# Mutating a nanobody against a DUF6924 domain-containing protein

The target, a DUF6924 domain-containing protein from Actinomycetes: MDRLPEGSGAVVIRTDFTDERAWDQLRTYMDSYAPEGLLVDVRTVDDPRNQGMTTGQLRSLVPDRAEYPYLAVADSGTFASHLAARDRTLLVVDLDEEGPGEVFRAVASSLAEIDANLSLANTDFGDYVEGVGHDGVYRGLEGM

The starting nanobody, numbered sequentially rather than by an antibody scheme: EVQLVESGGGLVQAGGSLRLSCVASGIILSRSTTAWYRQPPGNERDWVATINRKKTFYADSVKGRFTVSRDNAKNTLYLQMNSLEPEDTATYYCWDNEEDIWGQGTLVTVSS

All structures and binding effects here were computed, and only experiments could confirm them.

## 1. Position 99

The first variant changed E to D at position 99, in the binder's CDR3. The glutamate had only grazed the target's T54, T55 and S76.

Predicted affinity was essentially unchanged, so the starting design remained the template, the sequence on which further variants were built. The shorter aspartate sat near the like charge of the target's D75. Exchanging one acid for another at a loosely engaged position apparently gained and cost little.

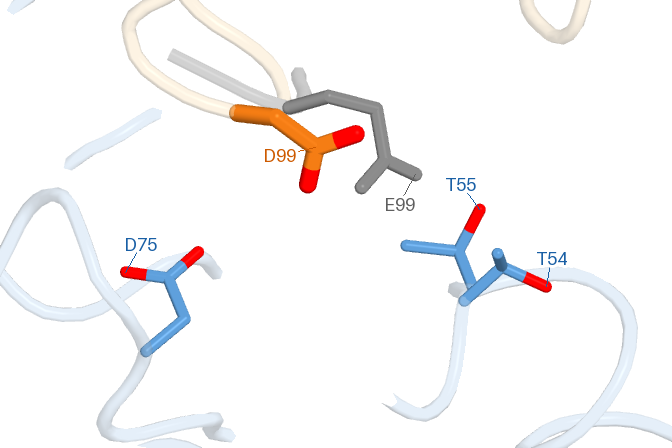
E to D at binder position 99 beside target T54, T55 and D75, with the old side chain in gray, the new one in orange and target residues in blue. These views use one predicted model apiece and draw its polar contacts as dashes; the discussion ignores those that don't recur across predictions.

## 2. Positions 50, 53 and 98

This variant combined T to R at position 50 and R to K at position 53, both in CDR2, with E to G at position 98 in CDR3. T50 had rested against the target's H134 and hydrogen-bonded to its backbone. R53 had formed salt bridges with target E102 and E130 and touched V129, while E98 had hydrogen-bonded to target T55 and contacted V103.

The variant was predicted to bind much more weakly and was dropped. It could not be placed reliably on the target. Arginine may have crowded the space by H134, lysine may have bridged the acids less well, and glycine had no side chain to offer T55, but these effects could not be separated.

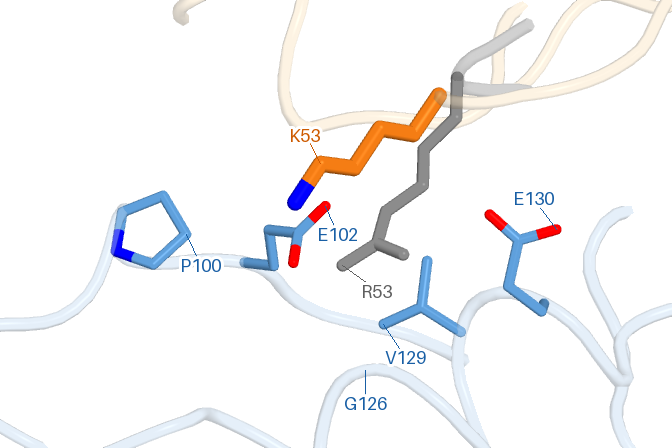
R to K at binder position 53, laid onto the earlier design's pose, with target P100, E102, G126, V129 and E130.

## 3. Positions 32, 33 and 99

In CDR1, S to N at position 32 and T to R at position 33 were joined by E to Y at position 99 in CDR3. S32 had brushed the target's V103, T33 had lain against target G136, and E99 had been at the fringe of target T54, T55 and S76.

This set came out far behind in the prediction and was not kept. No dependable binding arrangement emerged. A long arginine might fit poorly where threonine lay close to the target's backbone, though the other mutations could also have been responsible.

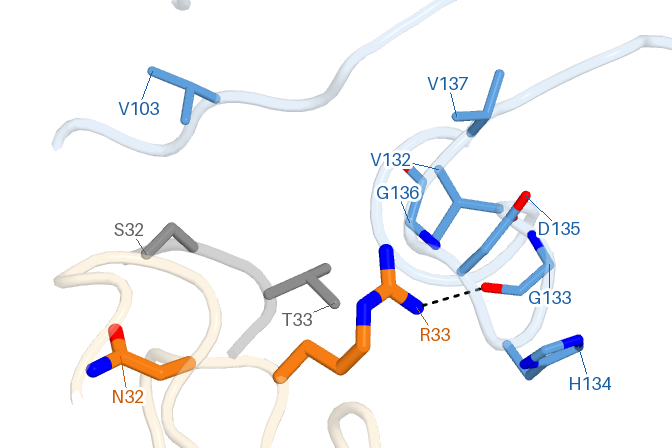
T to R at binder position 33 and S to N at position 32, with target V103 and the stretch from V132 to V137.

## 4. Position 100

Next came D to S at position 100, in CDR3. The aspartate had sat against G77, in a helix of the target.

The mutation was predicted to strengthen binding, and the variant became the template. Serine hydrogen-bonded to the target's R105, and the backbone of binder E98 gained a hydrogen bond to the same arginine, although binder N97 lost its packing there. A small, neutral hydroxyl probably suited this spot because it could engage R105 without adding negative charge to a region that includes target D75.

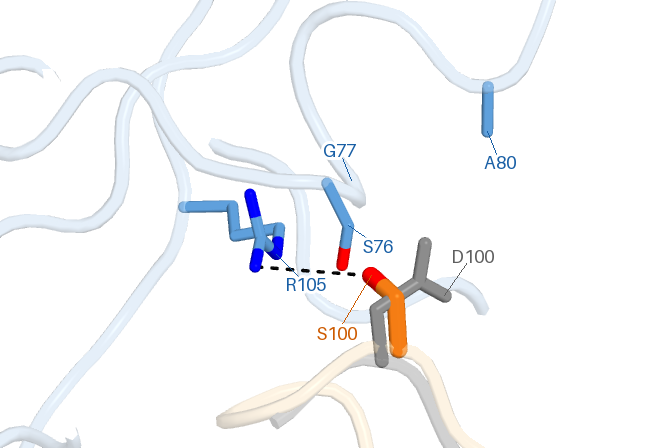
D to S at binder position 100, with target S76, G77, A80 and R105.

## 5. Position 32

S to N at position 32 was then made alone. The CDR1 serine had made only slight contact with V103, on a strand of the target.

Predicted affinity decreased, and the template kept its serine. Asparagine made no better contact with V103, while binder N97 lost its hydrogen bond to the backbone of target G136. The larger side chain may have disturbed the neighboring CDR3 without adding anything in return.

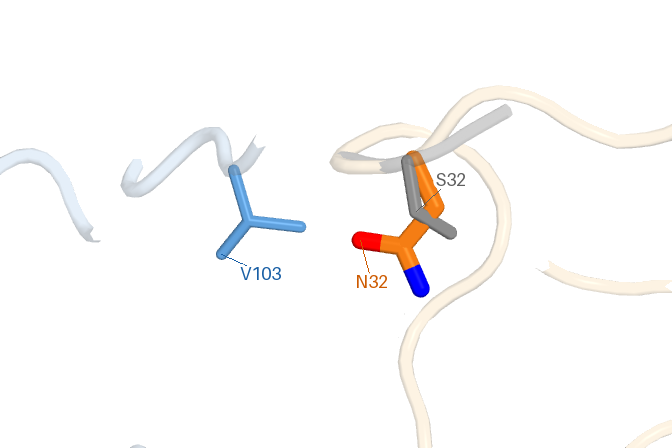
S to N at binder position 32, next to target V103.

## 6. Position 31

This variant changed R to G at position 31, in CDR1. The arginine had hydrogen-bonded to the backbone of the target's P100 and lain along G101, and its own backbone had paired with that of target V103.

The variant was expected to be a weaker binder and was set aside. The backbone pairing survived, but the contacts with P100 and G101 disappeared. Binder N97 regained its packing against target R105, while binder E98 lost its backbone bond to that residue. The arginine side chain therefore seemed to add a useful hold on the target's loop.

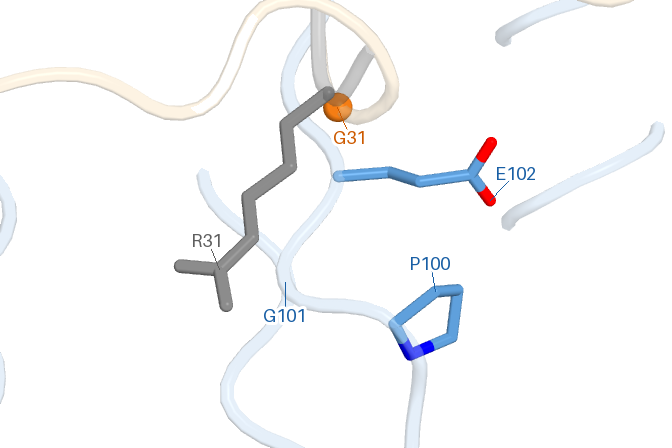
R to G at binder position 31, with target P100, G101 and E102.

## 7. Position 31

The same position received R to F. This put an aromatic ring in place of the arginine that had reached target P100 and G101.

Phenylalanine was predicted to weaken binding greatly, so R31 stayed. The ring lay against target P100, G101 and E102, and the backbone pairing with V103 persisted, but the hydrogen bond to P100 was gone. A nonpolar ring was probably a poor partner for backbone carbonyls and an acidic side chain. Touching more of the target did not make up for mismatched chemistry.

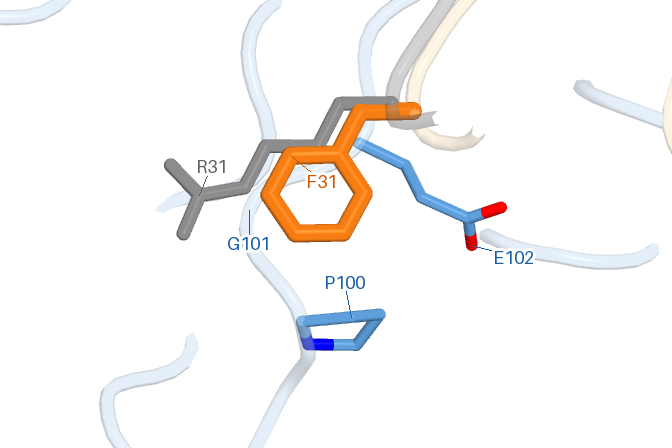
R to F at binder position 31, with target P100, G101 and E102.

## 8. Position 55

In CDR2, the next mutation was K to N at position 55. The lysine had donated a hydrogen bond to the backbone of E130, in a target helix.

This variant came out behind in the prediction, leaving the template as it was. Asparagine scarcely reached E130, and the hydrogen bond was lost. Lysine's length, together with its positive charge near an acidic residue, was the likely advantage.

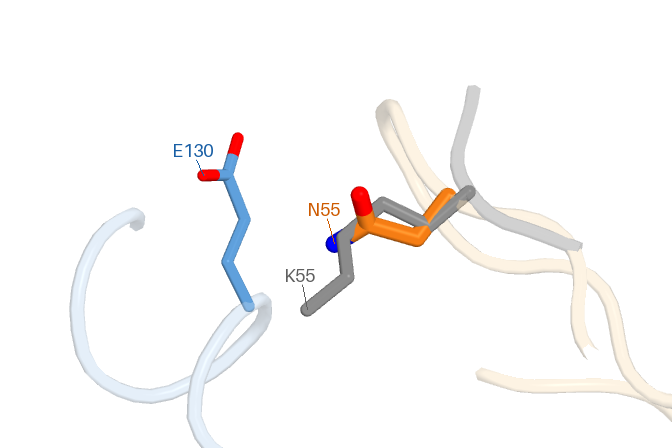
K to N at binder position 55, beside target E130.

## 9. Position 31

Another variant made R to Q at position 31. It exchanged the arginine that had bonded to the backbone of target P100 and touched G101 for a neutral, polar side chain.

Predicted affinity decreased sharply, and the mutation was discarded. The variant had no trustworthy placement on the target. Glutamine can donate hydrogen bonds, so polarity alone seemed insufficient, and arginine's reach or charge may have mattered. Why glutamine fared worse than glycine remained unexplained.

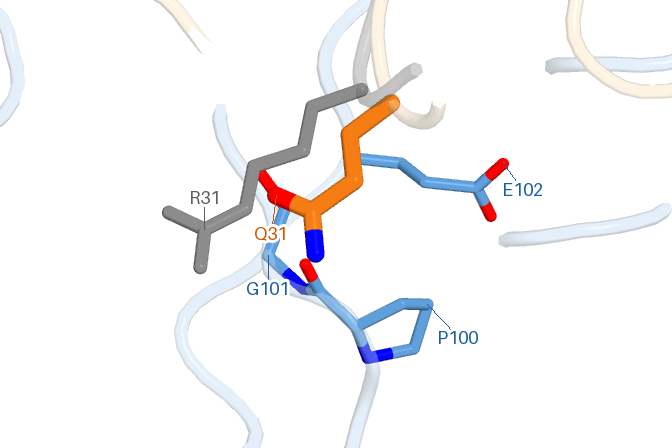
R to Q at binder position 31, laid onto the earlier design's pose, with target P100, G101 and E102.

## 10. Position 52

This variant carried N to V at position 52, in CDR2. The asparagine had hydrogen-bonded to the backbone of the target's V129.

The variant was predicted to bind more tightly and became the new template. Valine gave up the hydrogen bond but nestled against target V129 and V132, and binder N97 regained its packing against target R105. The target's valines offer a small hydrophobic patch, and covering it with a nonpolar side chain was probably worth more than the lost bond.

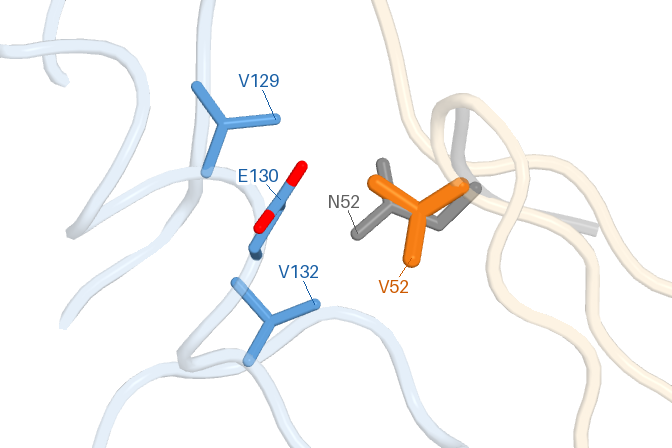
N to V at binder position 52, with target V129, E130 and V132.

## 11. Positions 33, 53 and 100

Each CDR received a mutation: T to I at position 33, R to N at position 53 and S to Y at position 100. T33 had contacted target G136, and S100 had hydrogen-bonded to target R105. R53 had bridged target E102 and E130 while lying against G126 and V129.

The combination was expected to be a far weaker binder and went no further. Its position on the target could not be established with confidence. Asparagine cannot form arginine's salt bridges, which offers one plausible reason, but the added bulk at positions 33 and 100 offers another.

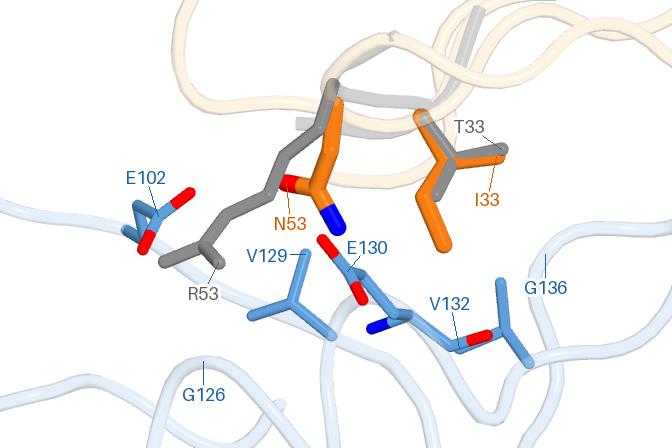
R to N at binder position 53 and T to I at position 33, laid onto the earlier design's pose, with target E102, G126, V129, E130, V132 and G136.

## 12. Positions 55, 97 and 100

Here K to F at position 55 accompanied N to L at position 97 and S to Q at position 100. K55 had bonded to the backbone of target E130, and S100 to target R105. N97, in CDR3, had touched R105, bonded to it through its own backbone, and also bonded to the backbone of target G136.

Together the mutations were predicted to weaken binding, and none was retained. F55 merely rested against target E130, and L97 against target F104, R105 and G136. Q100 instead hydrogen-bonded to target D75, S76 and the backbone of G77.

Elsewhere, binder E98 gained a salt bridge with target R59, and binder E99 gained hydrogen bonds to target T55. Binder V52 lost contact with target V129, as did binder W95 with target D135. The new interactions apparently did not repay those surrendered, though no single mutation could be blamed.

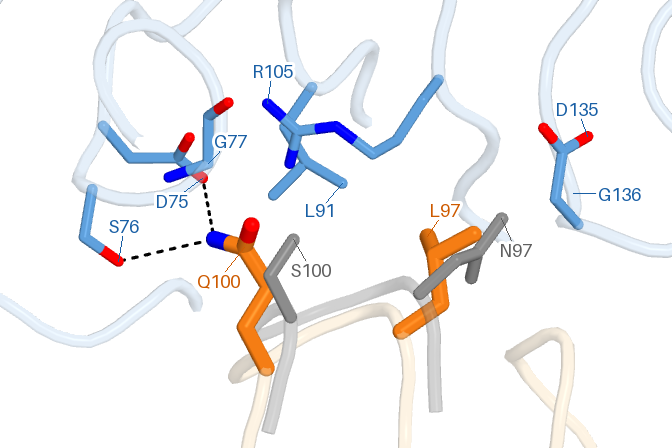
N to L at binder position 97 and S to Q at position 100, with target D75, S76, G77, L91, R105, D135 and G136.

## 13. Positions 32, 98 and 99

This variant brought together S to N at position 32, E to W at position 98 and E to D at position 99. S32 had skimmed target V103, and E99 had skimmed target T54, T55 and S76. E98 had contacted target T55 and V103, with a hydrogen bond to T55 and another from its backbone to R105.

The variant came out ahead in the prediction and replaced the template, carrying all three mutations forward. N32 now sat firmly against target V103, and W98 against target T54. D99 hydrogen-bonded to the side chain and backbone of target S76, and its own backbone bonded to D75 and G77, despite the nearby negative charge of D75. The binder's framework residue W47 gained a hydrogen bond to the backbone of target H134, while binder N97 lost its bond to target G136.

In earlier templates, N32 alone had lowered predicted affinity and D99 alone had changed little. Tryptophan may have shifted CDR3 so that aspartate fitted better, but it was never tried alone, so the credit belonged to the combination.

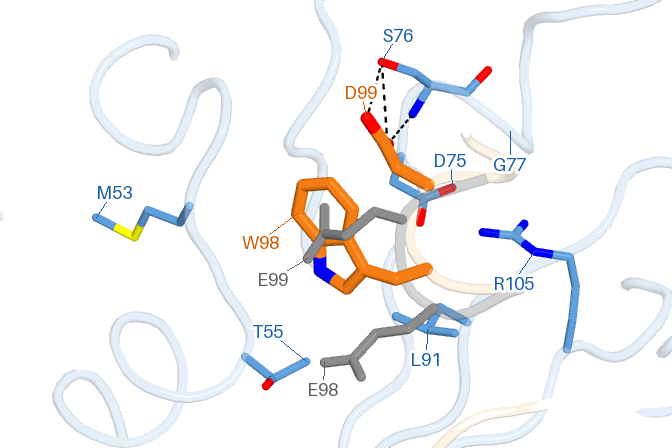
E to W at binder position 98 and E to D at position 99, with target M53, T55, D75, S76, G77, L91 and R105.

## 14. Position 31

R to G at position 31 was repeated in the updated template. The arginine had still been bonding to the backbone of target P100, touching G101 and pairing its backbone with V103.

The variant was predicted to bind more weakly, and arginine was retained. As before, only the backbone pairing with V103 remained. The similar result in different templates suggested that the side chain's contribution did not depend on the intervening changes.

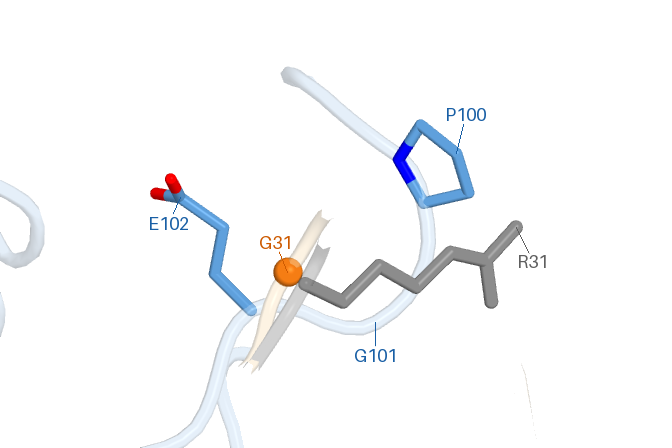
R to G at binder position 31 in the updated template, with target P100, G101 and E102.

## 15. Positions 30, 99 and 100

S to D at position 30, in CDR1, was combined with D to S at position 99 and S to A at position 100. S30 had lightly touched target E102. D99 had hydrogen-bonded along target D75, S76 and G77, and S100 had bonded to target R105.

Predicted affinity decreased steeply, and the template stood. No credible bound structure was obtained. Aspartate at position 30 might have repelled E102, serine at 99 might not have sustained the bonding network, and alanine at 100 lacked the hydroxyl for R105. Any of these could have contributed.

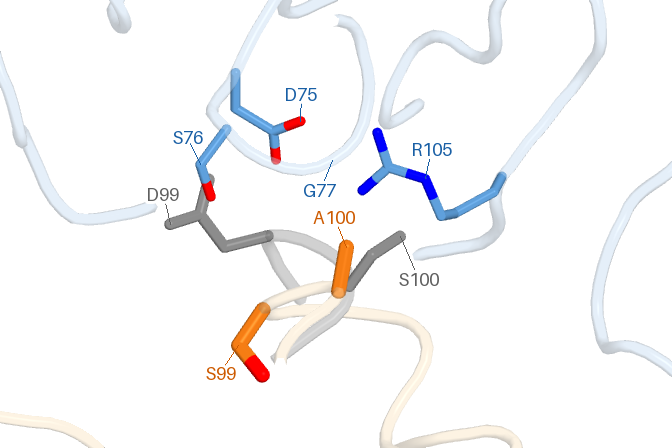
D to S at binder position 99 and S to A at position 100, with target D75, S76, G77 and R105.

## The resulting design

The best design overall was variant 13, which carried N32, V52, W98, D99 and S100. It was predicted to bind far more tightly than the starting nanobody, and its interface was modelled with confidence.

Its sequence: EVQLVESGGGLVQAGGSLRLSCVASGIILSRNTTAWYRQPPGNERDWVATIVRKKTFYADSVKGRFTVSRDNAKNTLYLQMNSLEPEDTATYYCWDNWDSIWGQGTLVTVSS

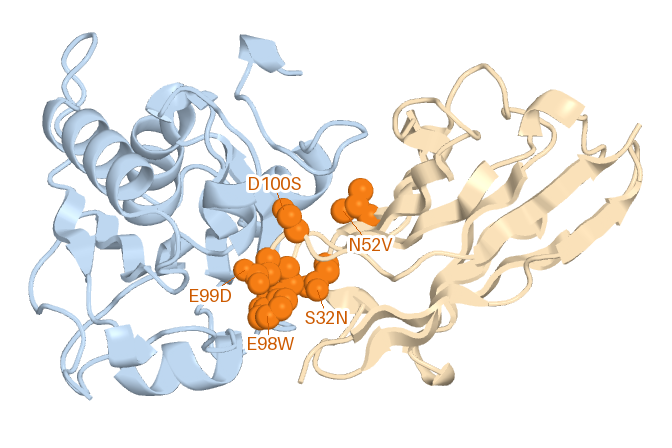
The whole final complex, with the target in pale blue, the binder in pale orange and the side chains that differ from the start as orange spheres.

## What this target wants from a binder

The predictions favored long, positively charged side chains facing the target's P100 to E102 loop and the helix bearing E130. Binder R31 had the clearest support, since glycine, phenylalanine and glutamine all lowered predicted affinity. K55 was preferred to asparagine. R53 bridged target E102 and E130, although it was only ever replaced alongside other mutations.

Between these polar contacts, the predictions favored a compact hydrophobic residue at binder position 52, against target V129 and V132. Binder W47, T50 and F57 lay against target H134, and T33 against G136, but their individual importance was not tested.

In CDR3, the predictions favored a small, neutral hydroxyl at position 100 to engage target R105, which the backbone of binder N97 also bonded. Binder W98 against target T54 and D99 along target D75 to G77 were favored as a set with N32 against target V103.

The changes to avoid, by these predictions, were replacing R31, shortening K55 to asparagine and introducing N32 alone. Combinations that enlarged T33 or T50, replaced R53, or changed S100 along with other interface residues also fared poorly, with the share of each mutation unresolved.